# Interface mutations in a minibinder directed at FlgN

The starting design is an 81-residue minibinder that lays its first and third helices against a largely helical surface of the flagellar protein FlgN from Nitrospirota. All structures and binding outcomes here are computational predictions, not measurements.

Target sequence: MDHTAVWQDLLATLRTEQDTYCRLSALLDEEHGLLRRMDHHGLLEVTGRKEPLLHDLRRYEQRRTLLLQTLLGPKPHVDPSKWVIELDQAPSPFGPRASTAFRKLLAVAKTVAEQGRRNAFLTYRGLSMVREALRLIYAGESVQPVYRGSGELALPAVTSSLSIRG

Starting design: MTRKEIKKQLKKFYISLFKKMAKKLGLDPEDVEEIVEEIEGIDDDDDDDEENLNEFEEVMEEAEKKIKEALKKIESFEKLF

Folding the sequences together gives this model.
Amino acid sequence: MDHTAVWQDLLATLRTEQDTYCRLSALLDEEHGLLRRMDHHGLLEVTGRKEPLLHDLRRYEQRRTLLLQTLLGPKPHVDPSKWVIELDQAPSPFGPRASTAFRKLLAVAKTVAEQGRRNAFLTYRGLSMVREALRLIYAGESVQPVYRGSGELALPAVTSSLSIRG
Amino acid sequence: MTRKEIKKQLKKFYISLFKKMAKKLGLDPEDVEEIVEEIEGIDDDDDDDEENLNEFEEVMEEAEKKIKEALKKIESFEKLF
Repeated sequence: MDHTAVWQDLLATLRTEQDTYCRLSALLDEEHGLLRRMDHHGLLEVTGRKEPLLHDLRRYEQRRTLLLQTLLGPKPHVDPSKWVIELDQAPSPFGPRASTAFRKLLAVAKTVAEQGRRNAFLTYRGLSMVREALRLIYAGESVQPVYRGSGELALPAVTSSLSIRG
Repeated sequence: MTRKEIKKQLKKFYISLFKKMAKKLGLDPEDVEEIVEEIEGIDDDDDDDEENLNEFEEVMEEAEKKIKEALKKIESFEKLF
């Protein structure tokens, strides 16, 4: 009886965790567009919406791990795919159901990880572009800054002659 | 727009991107504030451009180093799934 409740709690946790990753994935796609447009006000707003989701995901991961250890015993490794293998062999109907849910979770988590890396590199590239523009302006290479259609400052594009042509 | 105004806008833009990056990467808030304060303290006047650029370069190198270190940690963390 207690094991049934623990299995049901695990399944609910996996679904909620997956749903939260999906919401985070959507925010990371929004962030990607904001980074491409250099919209720092939008980036601040998106960051505020991402933070509670990230906080919740840390909580769900810890709860998921506790539930899995309760059902399948403690594990010395951190490879989530090994839980899937053990869930496949756990008693029906809960084992296979949990395995399926965990596979779906791992897939969306991988997508989120890839989006996160992409967005971090784009932010860093923006810093590098501003750094080069600072070098140009301090060296006396003053040109009129190029503004994007949104009205935000487009860097003189130290890597692009379009900004120089005016 | 004057050179001073352009420098000021670029400084603010750099600070904004750096804060965004630092928050995403989980950098130590005290380190972030120190870097921001150093950048804000750099004079926008044209009189000392060479000295001010050197000061900027040092702070930007420090900021970049912290970002690169944090990026390595994020990639390792993401491989745990």

Binder helix 1 sets L10, F13, Y14 and L17 against a mostly nonpolar strip that includes target M38, G126, L127, V130 and L134. From helix 3, binder L53 and F56 meet target Y138, while binder E57, E61 and E64 form salt bridges with target R131. Each trial mutates the best binder so far, called the parent sequence, and is judged against it.

## Trial 1: L17->I and F56->K

Our calculations indicate that L17->I with F56->K strongly disfavors complex formation. In the parent, binder L17 rests on target M38, G126 and L127, and binder F56 on target L134 and Y138. The variant cannot be placed reliably. Altered branching at 17 or a charge at 56 could each spoil hydrophobic packing, but their effects are not separated.

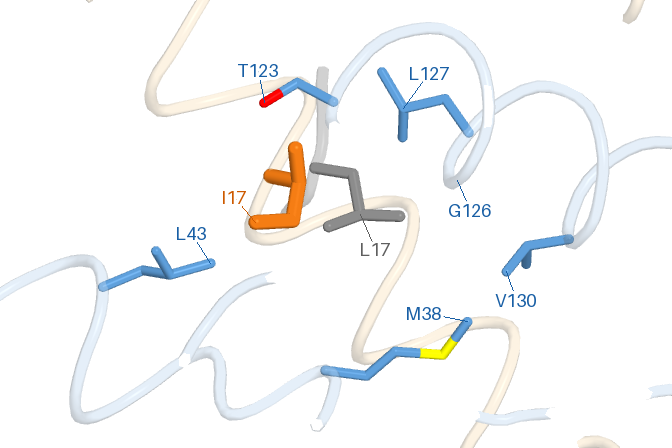
L17->I near target M38, G126 and L127, with the old side chain gray, the new one orange and target residues blue. These views use one predicted model apiece and draw its polar contacts as dashes; some don't hold up in repeat predictions, and the text doesn't count them.

## Trial 2: F18->Q

For this binder, F18->Q is predicted to be binding-neutral. The helix 1 phenylalanine only grazes target L127, whereas glutamine settles against it, and binder M21 and L71 gain contact with target Y124. These additions bring no evident advantage, and the parent sequence stands.

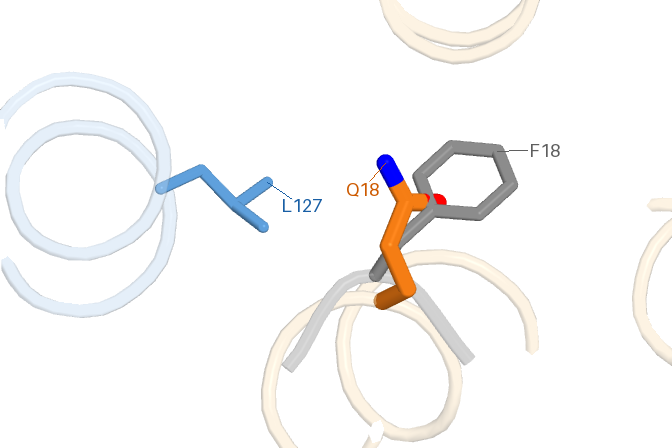
F18->Q beside target L127.

## Trial 3: E78->I

Following E78->I, the modelled complex is about equally stable. This loop glutamate has no persistent partner, and isoleucine merely brushes target A113, probably burying too little surface to matter. The mutation is not retained.

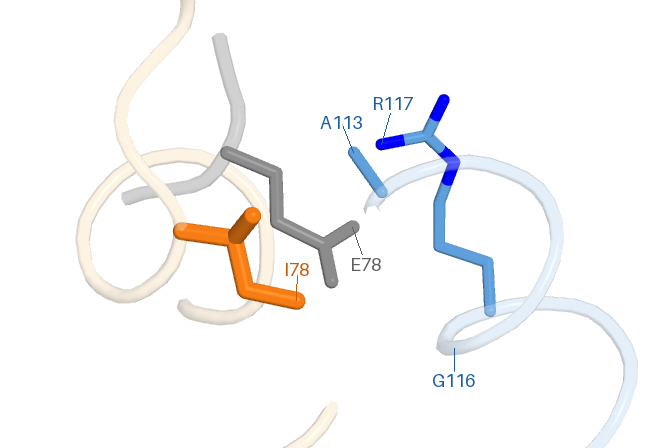
E78->I near target A113, G116 and R117.

## Trial 4: Y14->S and M60->W

The binder with Y14->S and M60->W is a weaker predicted hit than the parent sequence. Binder Y14 had covered target L127 and V130, and M60 in helix 3 had leaned on target R131. No dependable pose emerges for the variant. Serine may leave a gap or tryptophan may crowd the arginine, and neither is kept.

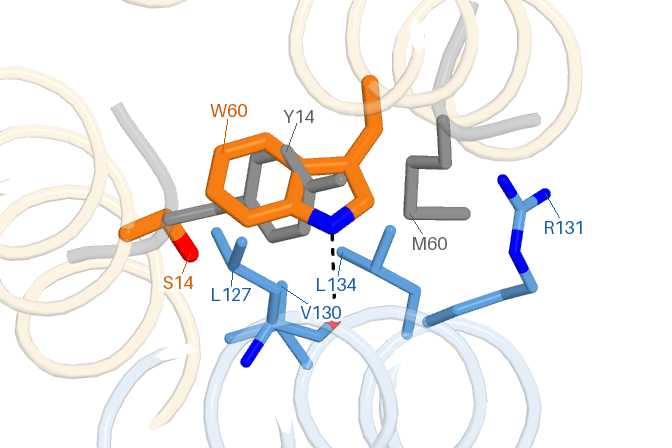
Y14->S and M60->W with target L127, V130, R131 and L134.

## Trial 5: Q9->E and L53->M

Our calculations indicate that Q9->E with L53->M is neutral toward complex formation. Binder position 9 trades glancing contacts with target Y147 and L153 for an equally faint one with target H40. Methionine at 53 preserves the leucine's packing against target R135 and Y138 and adds L134, as suits a conservative hydrophobic exchange. The parent is unchanged.

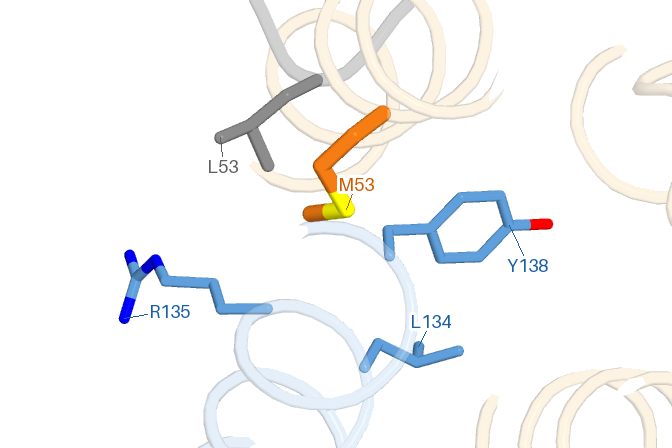
L53->M beside target L134, R135 and Y138.

## Trial 6: L10->G

For this binder, L10->G is predicted to help binding, and it enters the parent sequence. The helix 1 leucine sat against target A133 and L134, while glycine scarcely reaches target V130 and L134. New contacts join binder Y14, I42 and L53 to target R131, Y138 and A139, respectively, although binder S16, K23 and D49 lose some packing. Removing the side chain may let the helices settle more favorably, outweighing glycine's usual cost to helix stability.

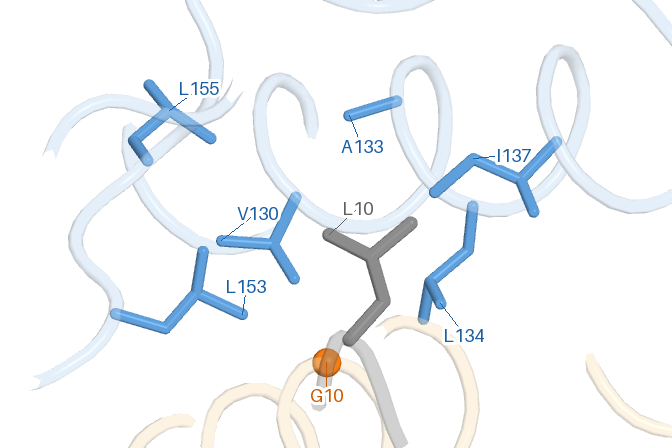
L10->G near target V130, A133, L134 and I137.

## Trial 7: L17->A

Following L17->A, the complex is predicted to be much less stable. In the new parent, binder L17 lies over target G126 and L127, whereas the alanine variant finds no well-defined placement. A glycine leaves a hollow on the target helix, which leucine can plausibly fill and a methyl group cannot.

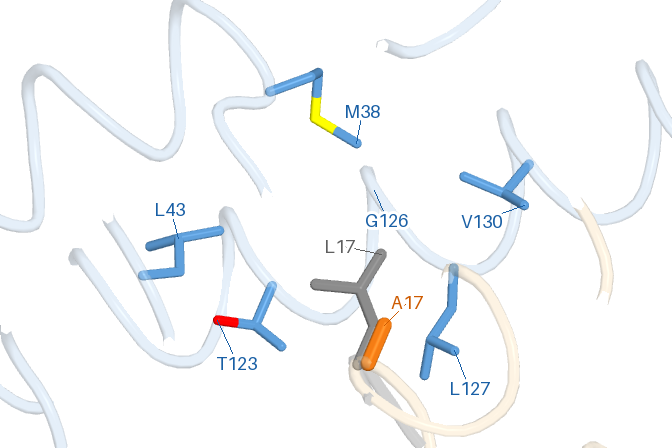
L17->A laid onto the parent's pose, near target T123, G126 and L127.

## Trial 8: L17->K

The binder with L17->K is a far weaker computed hit than the parent sequence, and its pose is also uncertain. Lysine is long enough to reach target G126 and L127 but would bring a charge into nonpolar surroundings. Together with the alanine result, this suggests that the site needs both bulk and hydrophobicity, and leucine stays.

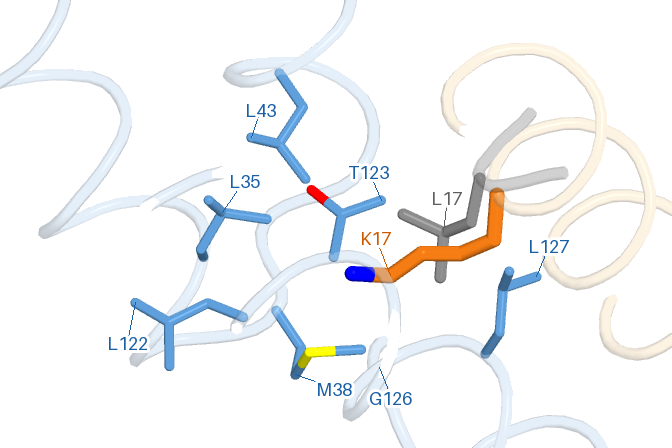
L17->K laid onto the parent's pose, near target M38, L43, G126 and L127.

## Trial 9: S16->G

Our calculations indicate that S16->G disfavors complex formation. The parent's serine hydrogen-bonds to target H40, which glycine hardly contacts. Losing that bond, perhaps along with added flexibility in helix 1, is the likely cost, so serine remains.

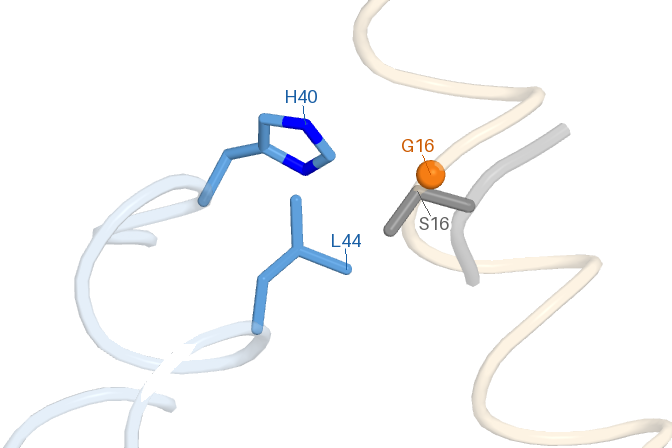
S16->G beside target H40 and L44.

## Trial 10: N52->G and E78->Y

For this binder, N52->G with E78->Y is expected to hinder binding severely. Tyrosine at loop position 78 engages target A113 and R117, where glutamate only skimmed R117. However, glycine in helix 3 gives up most of the asparagine's contact with target Y138, and binder L17 leaves target G126. These losses may outweigh the gain, though neither mutation is tested alone. Both are discarded.

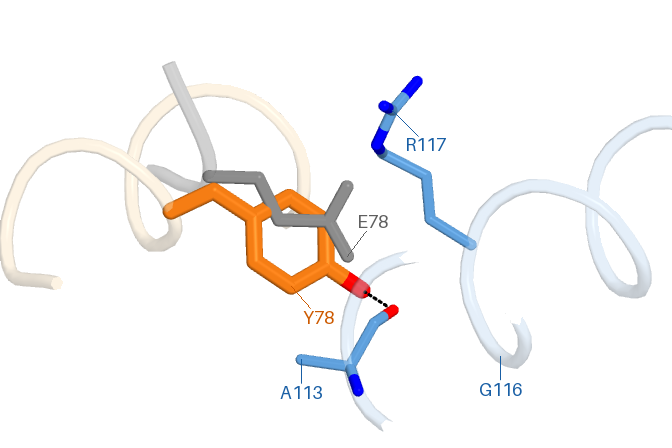
E78->Y near target A113, G116 and R117, with the old binder laid onto the new pose.

## Trial 11: N54->E

Following N54->E, the modelled complex is more stable, and the mutation is carried forward. Neither residue makes lasting contact with the target, so the interface does not explain the gain. Glutamate's greater helical propensity may steady helix 3.

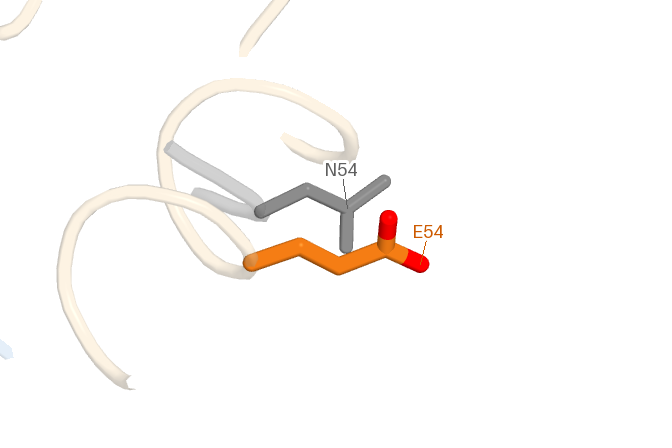
N54->E, with no target residue close enough to be drawn.

## Trial 12: F18->Y

The binder with F18->Y is a much weaker predicted hit than the parent sequence. Both rings lie at the fringe of target L127, so local contacts explain little. Further away, binder Q9 and F13 lose target Y147, and binder R3 loses target Q144. The added hydroxyl may shift how helix 1 sits, and phenylalanine is retained.

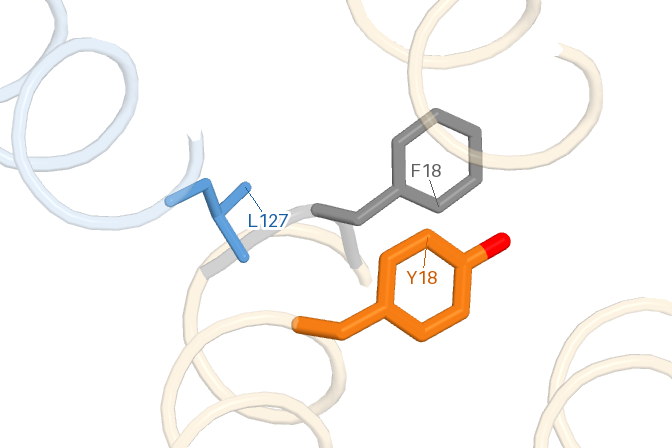
F18->Y beside target L127.

## Trial 13: K7->Y and M60->L

Our calculations indicate that K7->Y with M60->L strongly disfavors complex formation. Binder K7 lies along target I137 and Y138, and tyrosine keeps Y138 but exchanges I137 for L134. Leucine at 60 still meets target R131. The contacts with target Q144 and Y147 again disappear, possibly because the ring displaces helix 1, although the leucine may contribute. The pair is dropped.

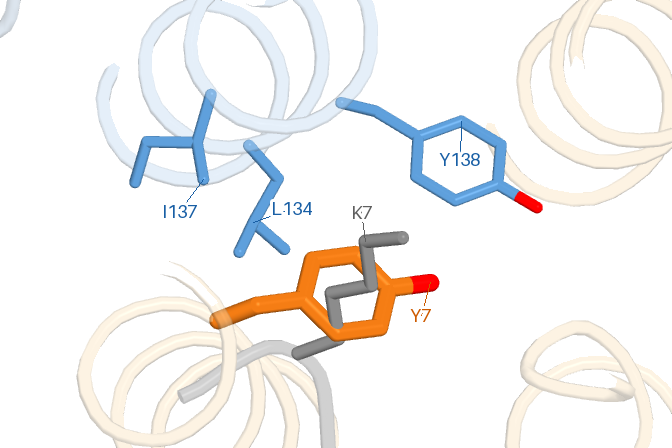
K7->Y near target L134, I137 and Y138.

## Trial 14: G10->Y and F13->L

For this binder, G10->Y with F13->L is predicted to hinder binding greatly. Tyrosine reaches much further than glycine, touching target A133, L134, I137, L153 and P156. Leucine at 13 keeps target V130 and gains L153, but gives up M38, H40 and Y147. Renewed bulk at 10, loss of the broad ring at 13, or both could be responsible, and the parent stands.

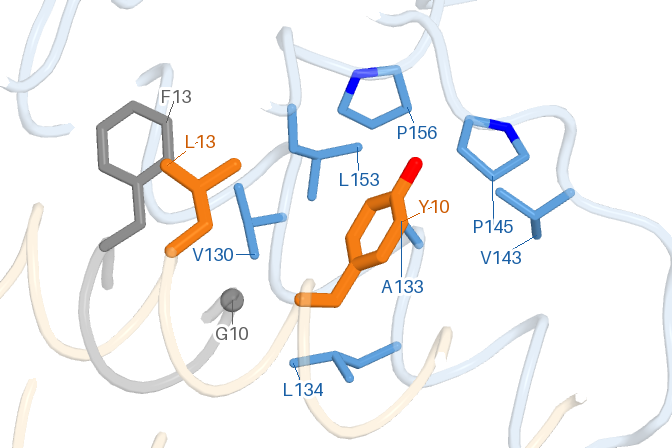
G10->Y and F13->L with target V130, A133, L134, L153 and P156.

## Trial 15: L71->V

Following L71->V, the computed complex is less stable. In helix 3, binder L71 rests against the ring of target Y124, while valine has no consistent target contact. The shorter side chain seems unable to span the gap, so leucine is kept.

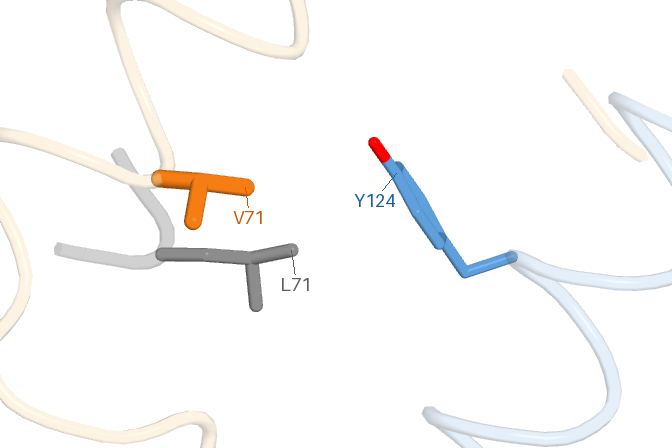
L71->V beside target Y124.

## Trial 16: R3->K and K7->V

The binder with R3->K and K7->V is a far weaker predicted hit than the parent sequence. Binder R3 hydrogen-bonds to the backbone of target I137, whereas lysine simply lies against that residue. Valine at 7 retains target Y138 but loses I137. Either change could loosen the start of helix 1, and neither is adopted.

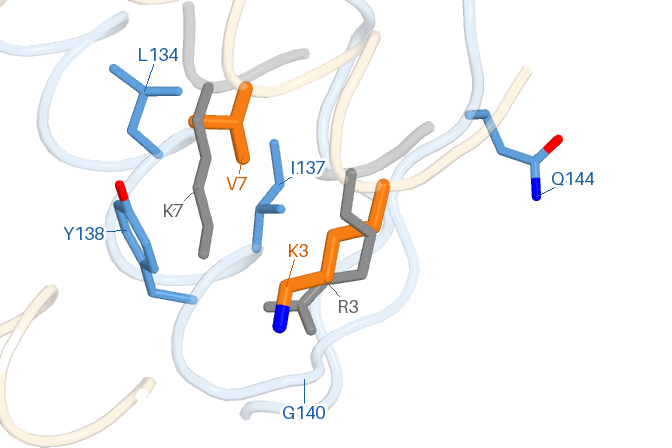
R3->K and K7->V near target I137, Y138 and Q144.

## Trial 17: K12->A and E57->K

Our calculations indicate that K12->A with E57->K favors complex formation, and both are kept. Binder position 12 stays marginal to target H40. Lysine at 57 forfeits the glutamate's salt bridges to target R131 and R135 and finds no regular partner. Meanwhile, binder F13 gains packing with target L43, and binder E64 with target R131. Those bridges thus appear dispensable, and alanine may stabilize helix 1, but the gain cannot be assigned to either mutation.

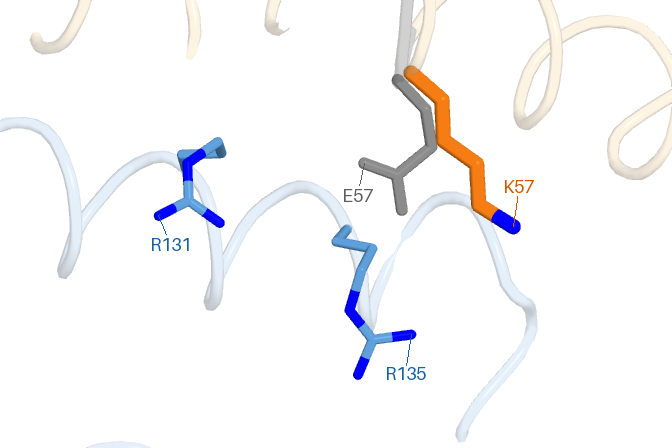
E57->K near target R131 and R135.

## The final design and the preferences of FlgN

The best design combines L10->G, K12->A, N54->E and E57->K. Its interface is modelled with confidence, and its predicted binding is far better than that of the starting design.

Final sequence: MTRKEIKKQGKAFYISLFKKMAKKLGLDPEDVEEIVEEIEGIDDDDDDDEENLEEFKEVMEEAEKKIKEALKKIESFEKLF

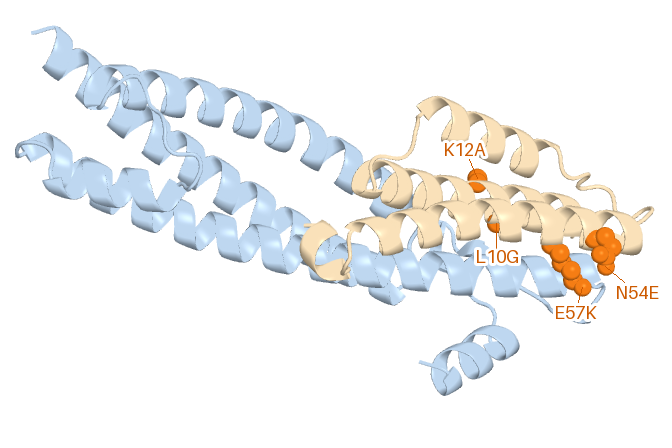
The final complex, with the target pale blue, the binder pale orange and side chains that differ from the start as orange spheres.

The predictions favor a binder with leucine at 17 over target G126 and L127, a leucine at 71 that reaches target Y124, a serine at 16 bonded to target H40, and minimal bulk at 10. Single mutations support each of these choices, as they do glutamate at the noncontacting position 54.

Paired mutations give less direct support for binder aromatics at 13 and 14 around target V130, and for binder N52 and F56 against target Y138. They likewise favor keeping binder R3 and K7, whose long side chains reach target I137.

The changes to avoid, on these predictions, are shrinking or charging binder position 17, shortening 71, and placing glycine at 16 or tyrosine at 18. Extra contacts from loop position 78 show no benefit, and an acid at 57 is not required. In these models, FlgN mainly rewards well-fitted nonpolar side chains supported by a few hydrogen bonds.